Client: I have a nanobody design against bacterial holo-[acyl-carrier-protein] synthase. How does it sit on the target?

Target: MRIIGLGIDLADIARVERVFAKYPRFAERCFTPHEREYAFRFAKPERRLAARFAGKEAVMKSMGTGWRRIRWQDVEITGGGKPTVRVYGTAKRRAEMLGVTGFEVTITHTDKDALVFAIALGEH

Starting nanobody: QLQLVESGGGLVQAGGSMRLSCAASGSISNDVMGWHRQAPGKQRELVAAIARTVTAYDDSVKGRFTISRDNTKNTVYLQMNSLKVEDTAVYYCARYDFSTSLPDYWGQGTQVTVSS

Modelled complex:
Amino acid sequence: MRIIGLGIDLADIARVERVFAKYPRFAERCFTPHEREYAFRFAKPERRLAARFAGKEAVMKSMGTGWRRIRWQDVEITGGGKPTVRVYGTAKRRAEMLGVTGFEVTITHTDKDALVFAIALGEH
Amino acid sequence: QLQLVESGGGLVQAGGSMRLSCAASGSISNDVMGWHRQAPGKQRELVAAIARTVTAYDDSVKGRFTISRDNTKNTVYLQMNSLKVEDTAVYYCARYDFSTSLPDYWGQGTQVTVSS
Repeated sequence: MRIIGLGIDLADIARVERVFAKYPRFAERCFTPHEREYAFRFAKPERRLAARFAGKEAVMKSMGTGWRRIRWQDVEITGGGKPTVRVYGTAKRRAEMLGVTGFEVTITHTDKDALVFAIALGEH
Repeated sequence: QLQLVESGGGLVQAGGSMRLSCAASGSISNDVMGWHRQAPGKQRELVAAIARTVTAYDDSVKGRFTISRDNTKNTVYLQMNSLKVEDTAVYYCARYDFSTSLPDYWGQGTQVTVSS
């Protein structure tokens, strides 16, 4: 498979956490029930959700677009060490337009920041 | 304004190795950097990227190419092993803008020619 696009994001985790605390309905709209259930198995679920939020934005950027065109819940990031990306609805339609058949997402973080790569992949 | 200068290209026989360097005029330690290539008649394509210690590769170069960075020299490297004729291209170093996720600075490019 070839690289169709690259998305990157450097997220201030504490800032994202504050946004979610101030706007809890926004946090609910950003994550699927599955994503939320998985995150709350861990000691710092808000940090995991903040990192996943950056992951969603990086995936959208890897397709040359953003949240104005793609619903947050249409990009689902699951799994632990190496995340798995699933796309639905608006995200799936964009991926099909571009010939994107998969994604690679890598999230690294410290206590303060998350650096996220998203690679949109397609067939030759 | 950041300047990027590639070096290390040239003629190499298939199966051979080559290391490209990209020297930056300022600090790149916190930047996302990439190597792109453009074969004759084709669009420029990303082959490898690095941010801090995290790396990503196009499948066509995985296991053969290694991107690395020396922050004390403000330099990004591309180690290319097991070179194939298909790797023949002009190789460009780029820095990415976080807000757009697009390159905002490019080097001049260095030619890599792989002969059979």

Consultant: It has no reliably defined position. All structures here are computer models, and every effect on binding is predicted from them rather than measured. Residues are numbered sequentially along each chain, not by an antibody scheme.

Client: What does S101->F do in the nanobody's CDR3?

Consultant: Predicted binding is weaker. A small hydroxyl side chain becomes an aromatic ring, but neither version docks convincingly, so contacts cannot explain the loss.

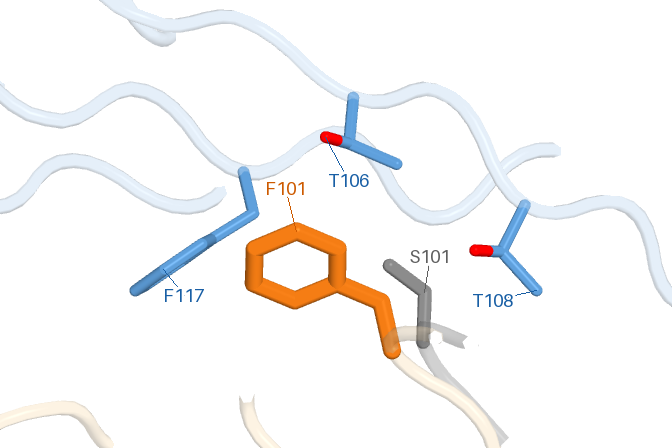
S101->F near target T106, T108 and F117, with the parent overlaid on the mutant's pose (old side chain gray, new orange, target residues blue). Only one of the repeated predictions is pictured each time, with dashes for its possible hydrogen bonds; the text goes by what most predictions agree on, which may be fewer bonds.

Client: And S101->E?

Consultant: This mutant underperforms the starting design in silico. With a negative charge there, the placement remains uncertain.

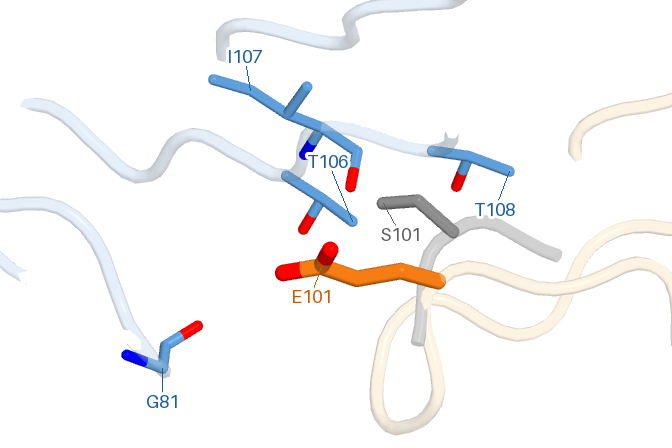
S101->E near target G81, T106 and T108, with the parent overlaid on the mutant's pose.

Client: What about A51->E with D58->E, in CDR2?

Consultant: Predicted affinity is lower. The pair adds one acid and lengthens another, and without a dependable structure I cannot blame either.

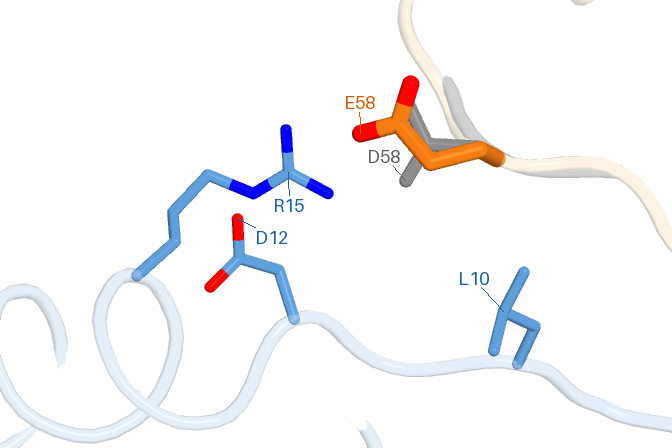
D58->E near target L10, D12 and R15, with the parent overlaid on the mutant's pose.

Client: And A51->M with D58->W?

Consultant: That is a poorer predicted binder too. Bulky hydrophobic side chains at these positions leave the docking unresolved.

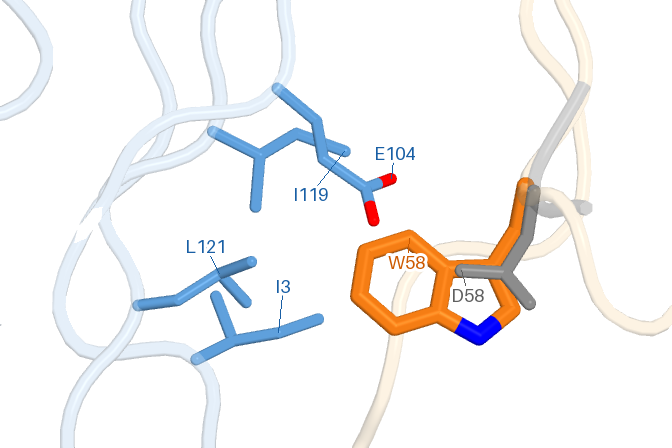
D58->W near target I3, E104 and I119, with the parent overlaid on the mutant's pose.

Client: How does A51->G fare alone?

Consultant: It is predicted to be damaging. Glycine removes a methyl group and may loosen the loop, though there are no trustworthy contacts to compare. The starting design remains the parent sequence.

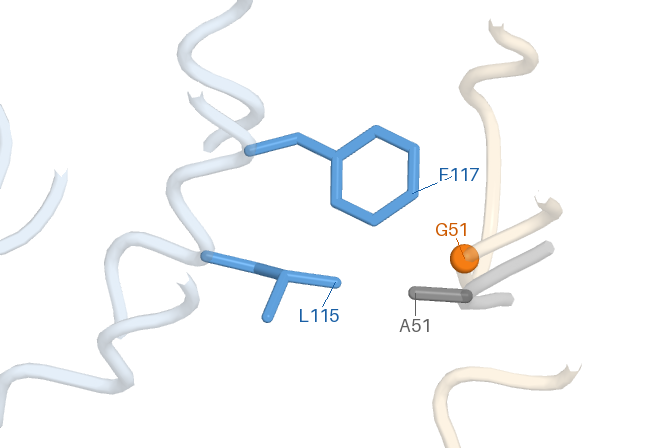
A51->G with target L115 and F117.

Client: What about V54->I with A56->V?

Consultant: Predicted binding is far stronger, and the nanobody now takes a well-defined position on the target's strands. In CDR2, I54 lies against target T106, T108, L115 and F117, while V56 meets target F117 and I119.

Both substitutions add hydrocarbon, which plausibly covers this largely nonpolar surface more fully. Because they arrive together, neither gets the credit alone. Both enter the parent sequence.

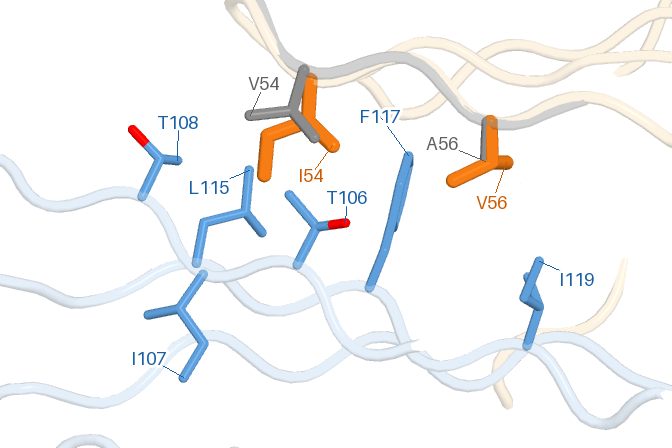
V54->I and A56->V with target T106, T108, L115, F117 and I119.

Client: From there, what does I54->L do?

Consultant: It outperforms the parent sequence in silico. L54 keeps isoleucine's partners and adds target I107 and V116, while the nanobody's S101 gains contact with target I8. The two side chains are equal in size, but leucine branches farther from the backbone, so the gain probably comes from shape. L54 is carried forward.

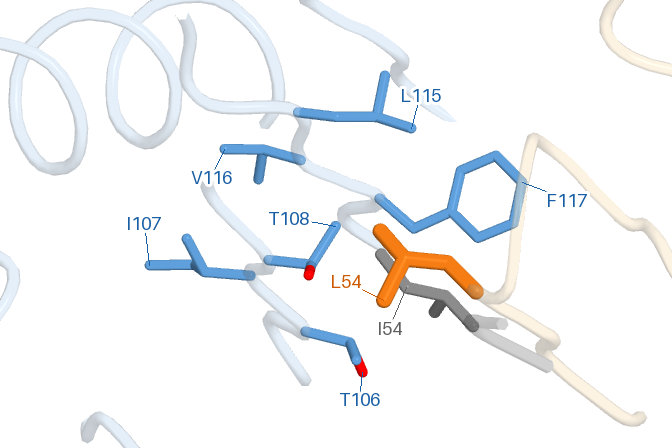
I54->L with target T106 to T108 and L115 to F117.

Client: What happens with L54->M and S99->W together?

Consultant: Predicted affinity is much lower, and the placement becomes uncertain. In the parent sequence, L54 spans neighboring target strands, while S99 in CDR3 only grazes target K61. Flexible methionine may fit less snugly, or tryptophan may crowd the interface edge; this mutant cannot separate the two.

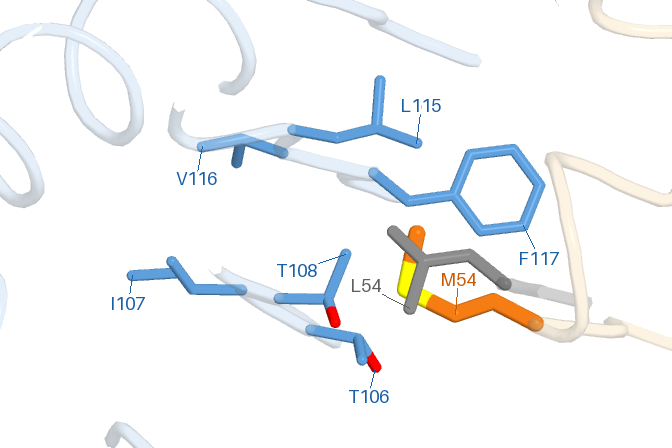
L54->M with target T106 to T108 and L115 to F117.

Client: And V32->I with V56->D?

Consultant: This is a far poorer predicted binder, with no clear docking. V32 in CDR1 normally touches target I8 and F117, and V56 touches target F117 and I119. Burying aspartate's charge among nonpolar residues is probably costly, although the larger residue at 32 could also contribute.

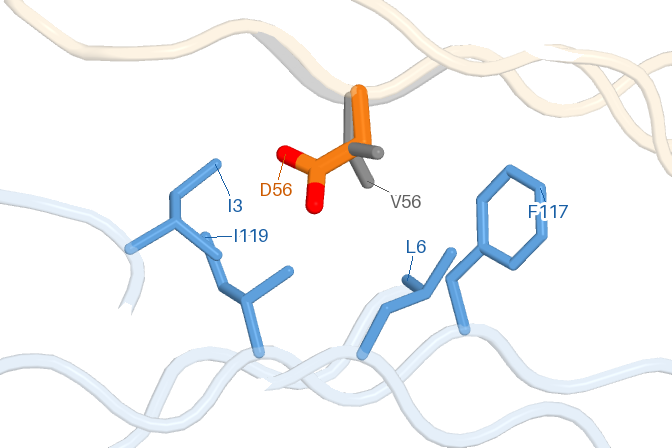
V56->D near target I3, L6, F117 and I119, with the mutant overlaid on the parent's pose.

Client: What about R52->G?

Consultant: It is predicted to be severely damaging. R52 in CDR2 forms a salt bridge with target D113 and rests against target L115, making use of both its charged tip and its long stem. Glycine offers neither, which may be why the model no longer settles on an arrangement.

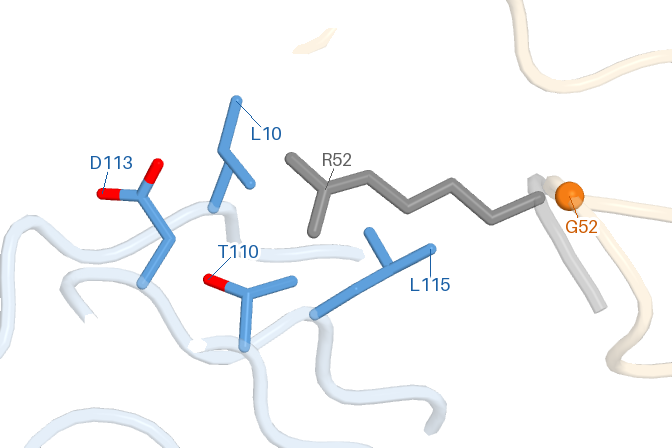
R52->G with target L10, T110, D113 and L115.

Client: And D58->G?

Consultant: Predicted binding is much weaker, although the nanobody still docks. D58 hydrogen-bonds to the backbone of target I3, whereas glycine hardly reaches that residue. A new contact between the nanobody's A51 and target L115 does not compensate, suggesting that the hydrogen bond is an important anchor.

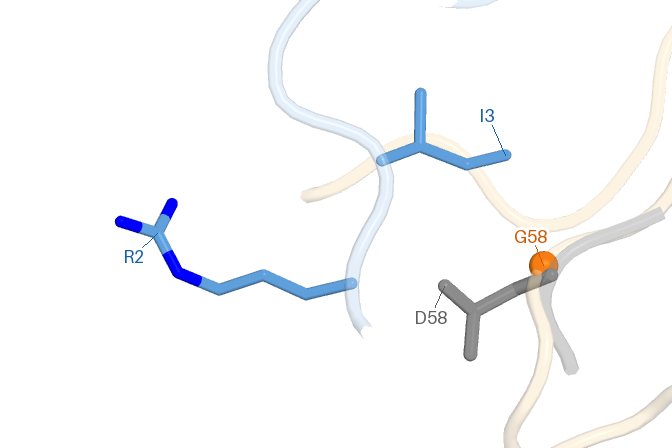
D58->G with target R2 and I3.

Client: How about R52->V with D97->E?

Consultant: The mutant underperforms by a wide margin in silico and cannot be placed reliably. Valine cannot reproduce the salt bridge to target D113, while D97 in CDR3 has no consistent target partner to lose. Given the glycine result at 52, losing arginine is the likelier cause, though E97 is not tested alone.

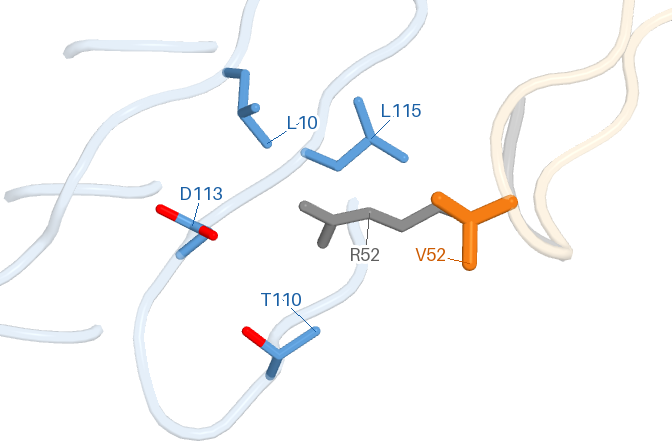
R52->V with target L10, T110, D113 and L115.

Client: What does Y96->M do?

Consultant: Predicted affinity is lower. Y96 in CDR3 lies against target L6 and I8, but methionine retains only the I8 contact. The broad ring appears to cover this hydrophobic patch better than a narrow chain does.

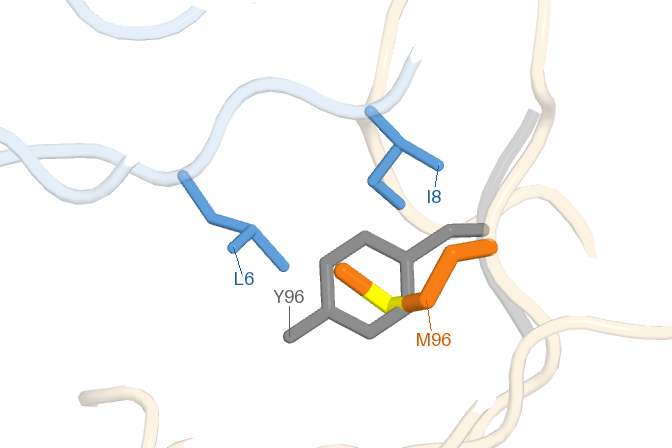
Y96->M with target L6 and I8.

Client: What about S101->Y in this parent sequence?

Consultant: Predicted binding is far weaker. S101 nestles against target G7, I8 and K61 and hydrogen-bonds to the I8 backbone. With tyrosine, no dependable arrangement remains. It also has a hydroxyl, but its ring is probably too large for the space serine occupies.

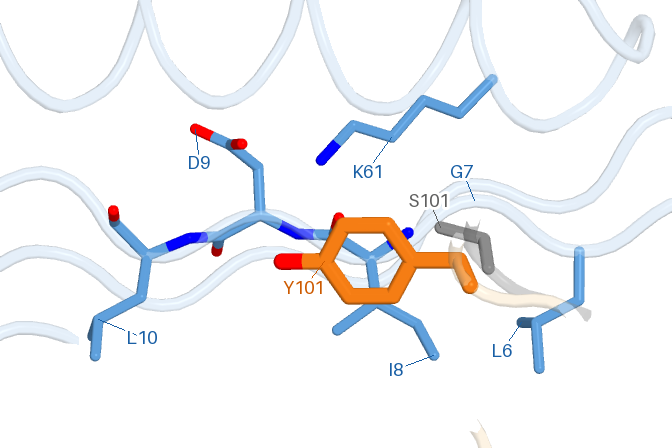
S101->Y near target G7, I8 and K61, with the mutant overlaid on the parent's pose.

Client: And S101->A?

Consultant: That is also a much poorer predicted binder. The nanobody docks differently, putting A101 against target T106, T108 and F117, away from serine's partners. Alanine should fit wherever serine does, so smallness seems insufficient, and the hydrogen bond probably helps hold CDR3 in place. The parent sequence keeps S101.

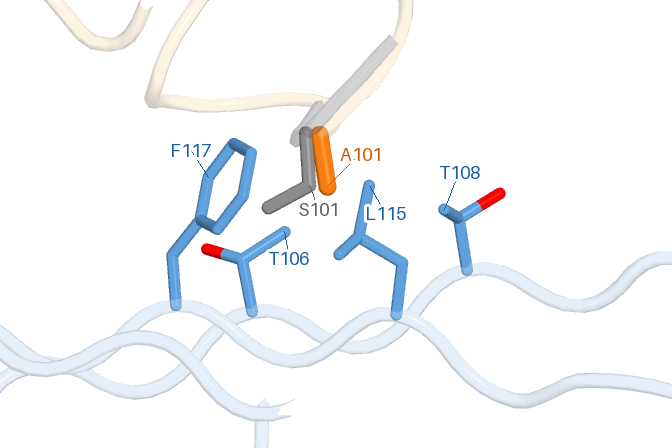
S101->A near target T106, T108 and F117, with the parent overlaid on the mutant's pose.

Client: What does V32->A do?

Consultant: It is predicted to be advantageous. Valine touches target I8 and F117, while alanine keeps only I8. A lost contact does not itself explain a gain; perhaps the smaller side chain lets the surrounding loops settle more comfortably. A32 is kept.

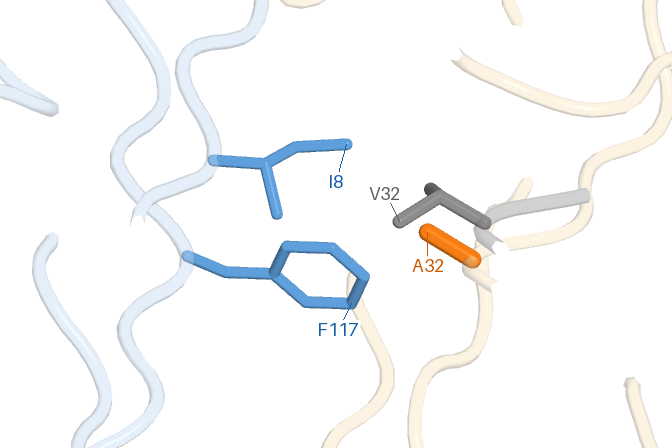
V32->A with target I8 and F117.

Client: Which design comes out best overall?

Consultant: The one carrying V32->A, V54->L and A56->V relative to the start. Its predicted binding is far stronger than the starting design's, and its interface is modelled with confidence.

Its sequence: QLQLVESGGGLVQAGGSMRLSCAASGSISNDAMGWHRQAPGKQRELVAAIARTLTVYDDSVKGRFTISRDNTKNTVYLQMNSLKVEDTAVYYCARYDFSTSLPDYWGQGTQVTVSS

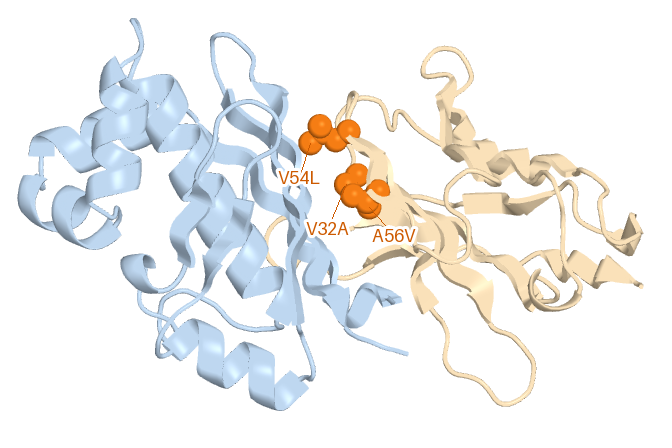
The whole final complex, with the target pale blue, the nanobody pale orange and side chains that differ from the start as orange spheres.

Client: So what does this target want from a binder?

Consultant: The predictions favor well-fitted hydrophobic coverage of its strands. In CDR2, that means leucine at 54, reaching from target T106 and T108 to L115 and F117, and valine at 56 against target F117 and I119. The nanobody's small A49 and A51 also meet target F117. In CDR3, aromatic Y96 covers target L6 and I8, and F98 covers target I8 and L115. Alanine is preferred to valine at 32, beside target I8.

They also favor polar anchors around that patch: arginine at 52 for target D113, aspartate at 58 for the target's I3 backbone, and serine at 101 for its I8 backbone. In the framework, K62 pairs with target E104 and L46 touches target I3 and L6, though no mutant tests them.

The predictions argue against removing the anchors at 52, 58 and 101, putting bulk at 101, or trading the ring at 96 for methionine. Charge at 56 also looks best avoided, though that evidence comes from a paired substitution.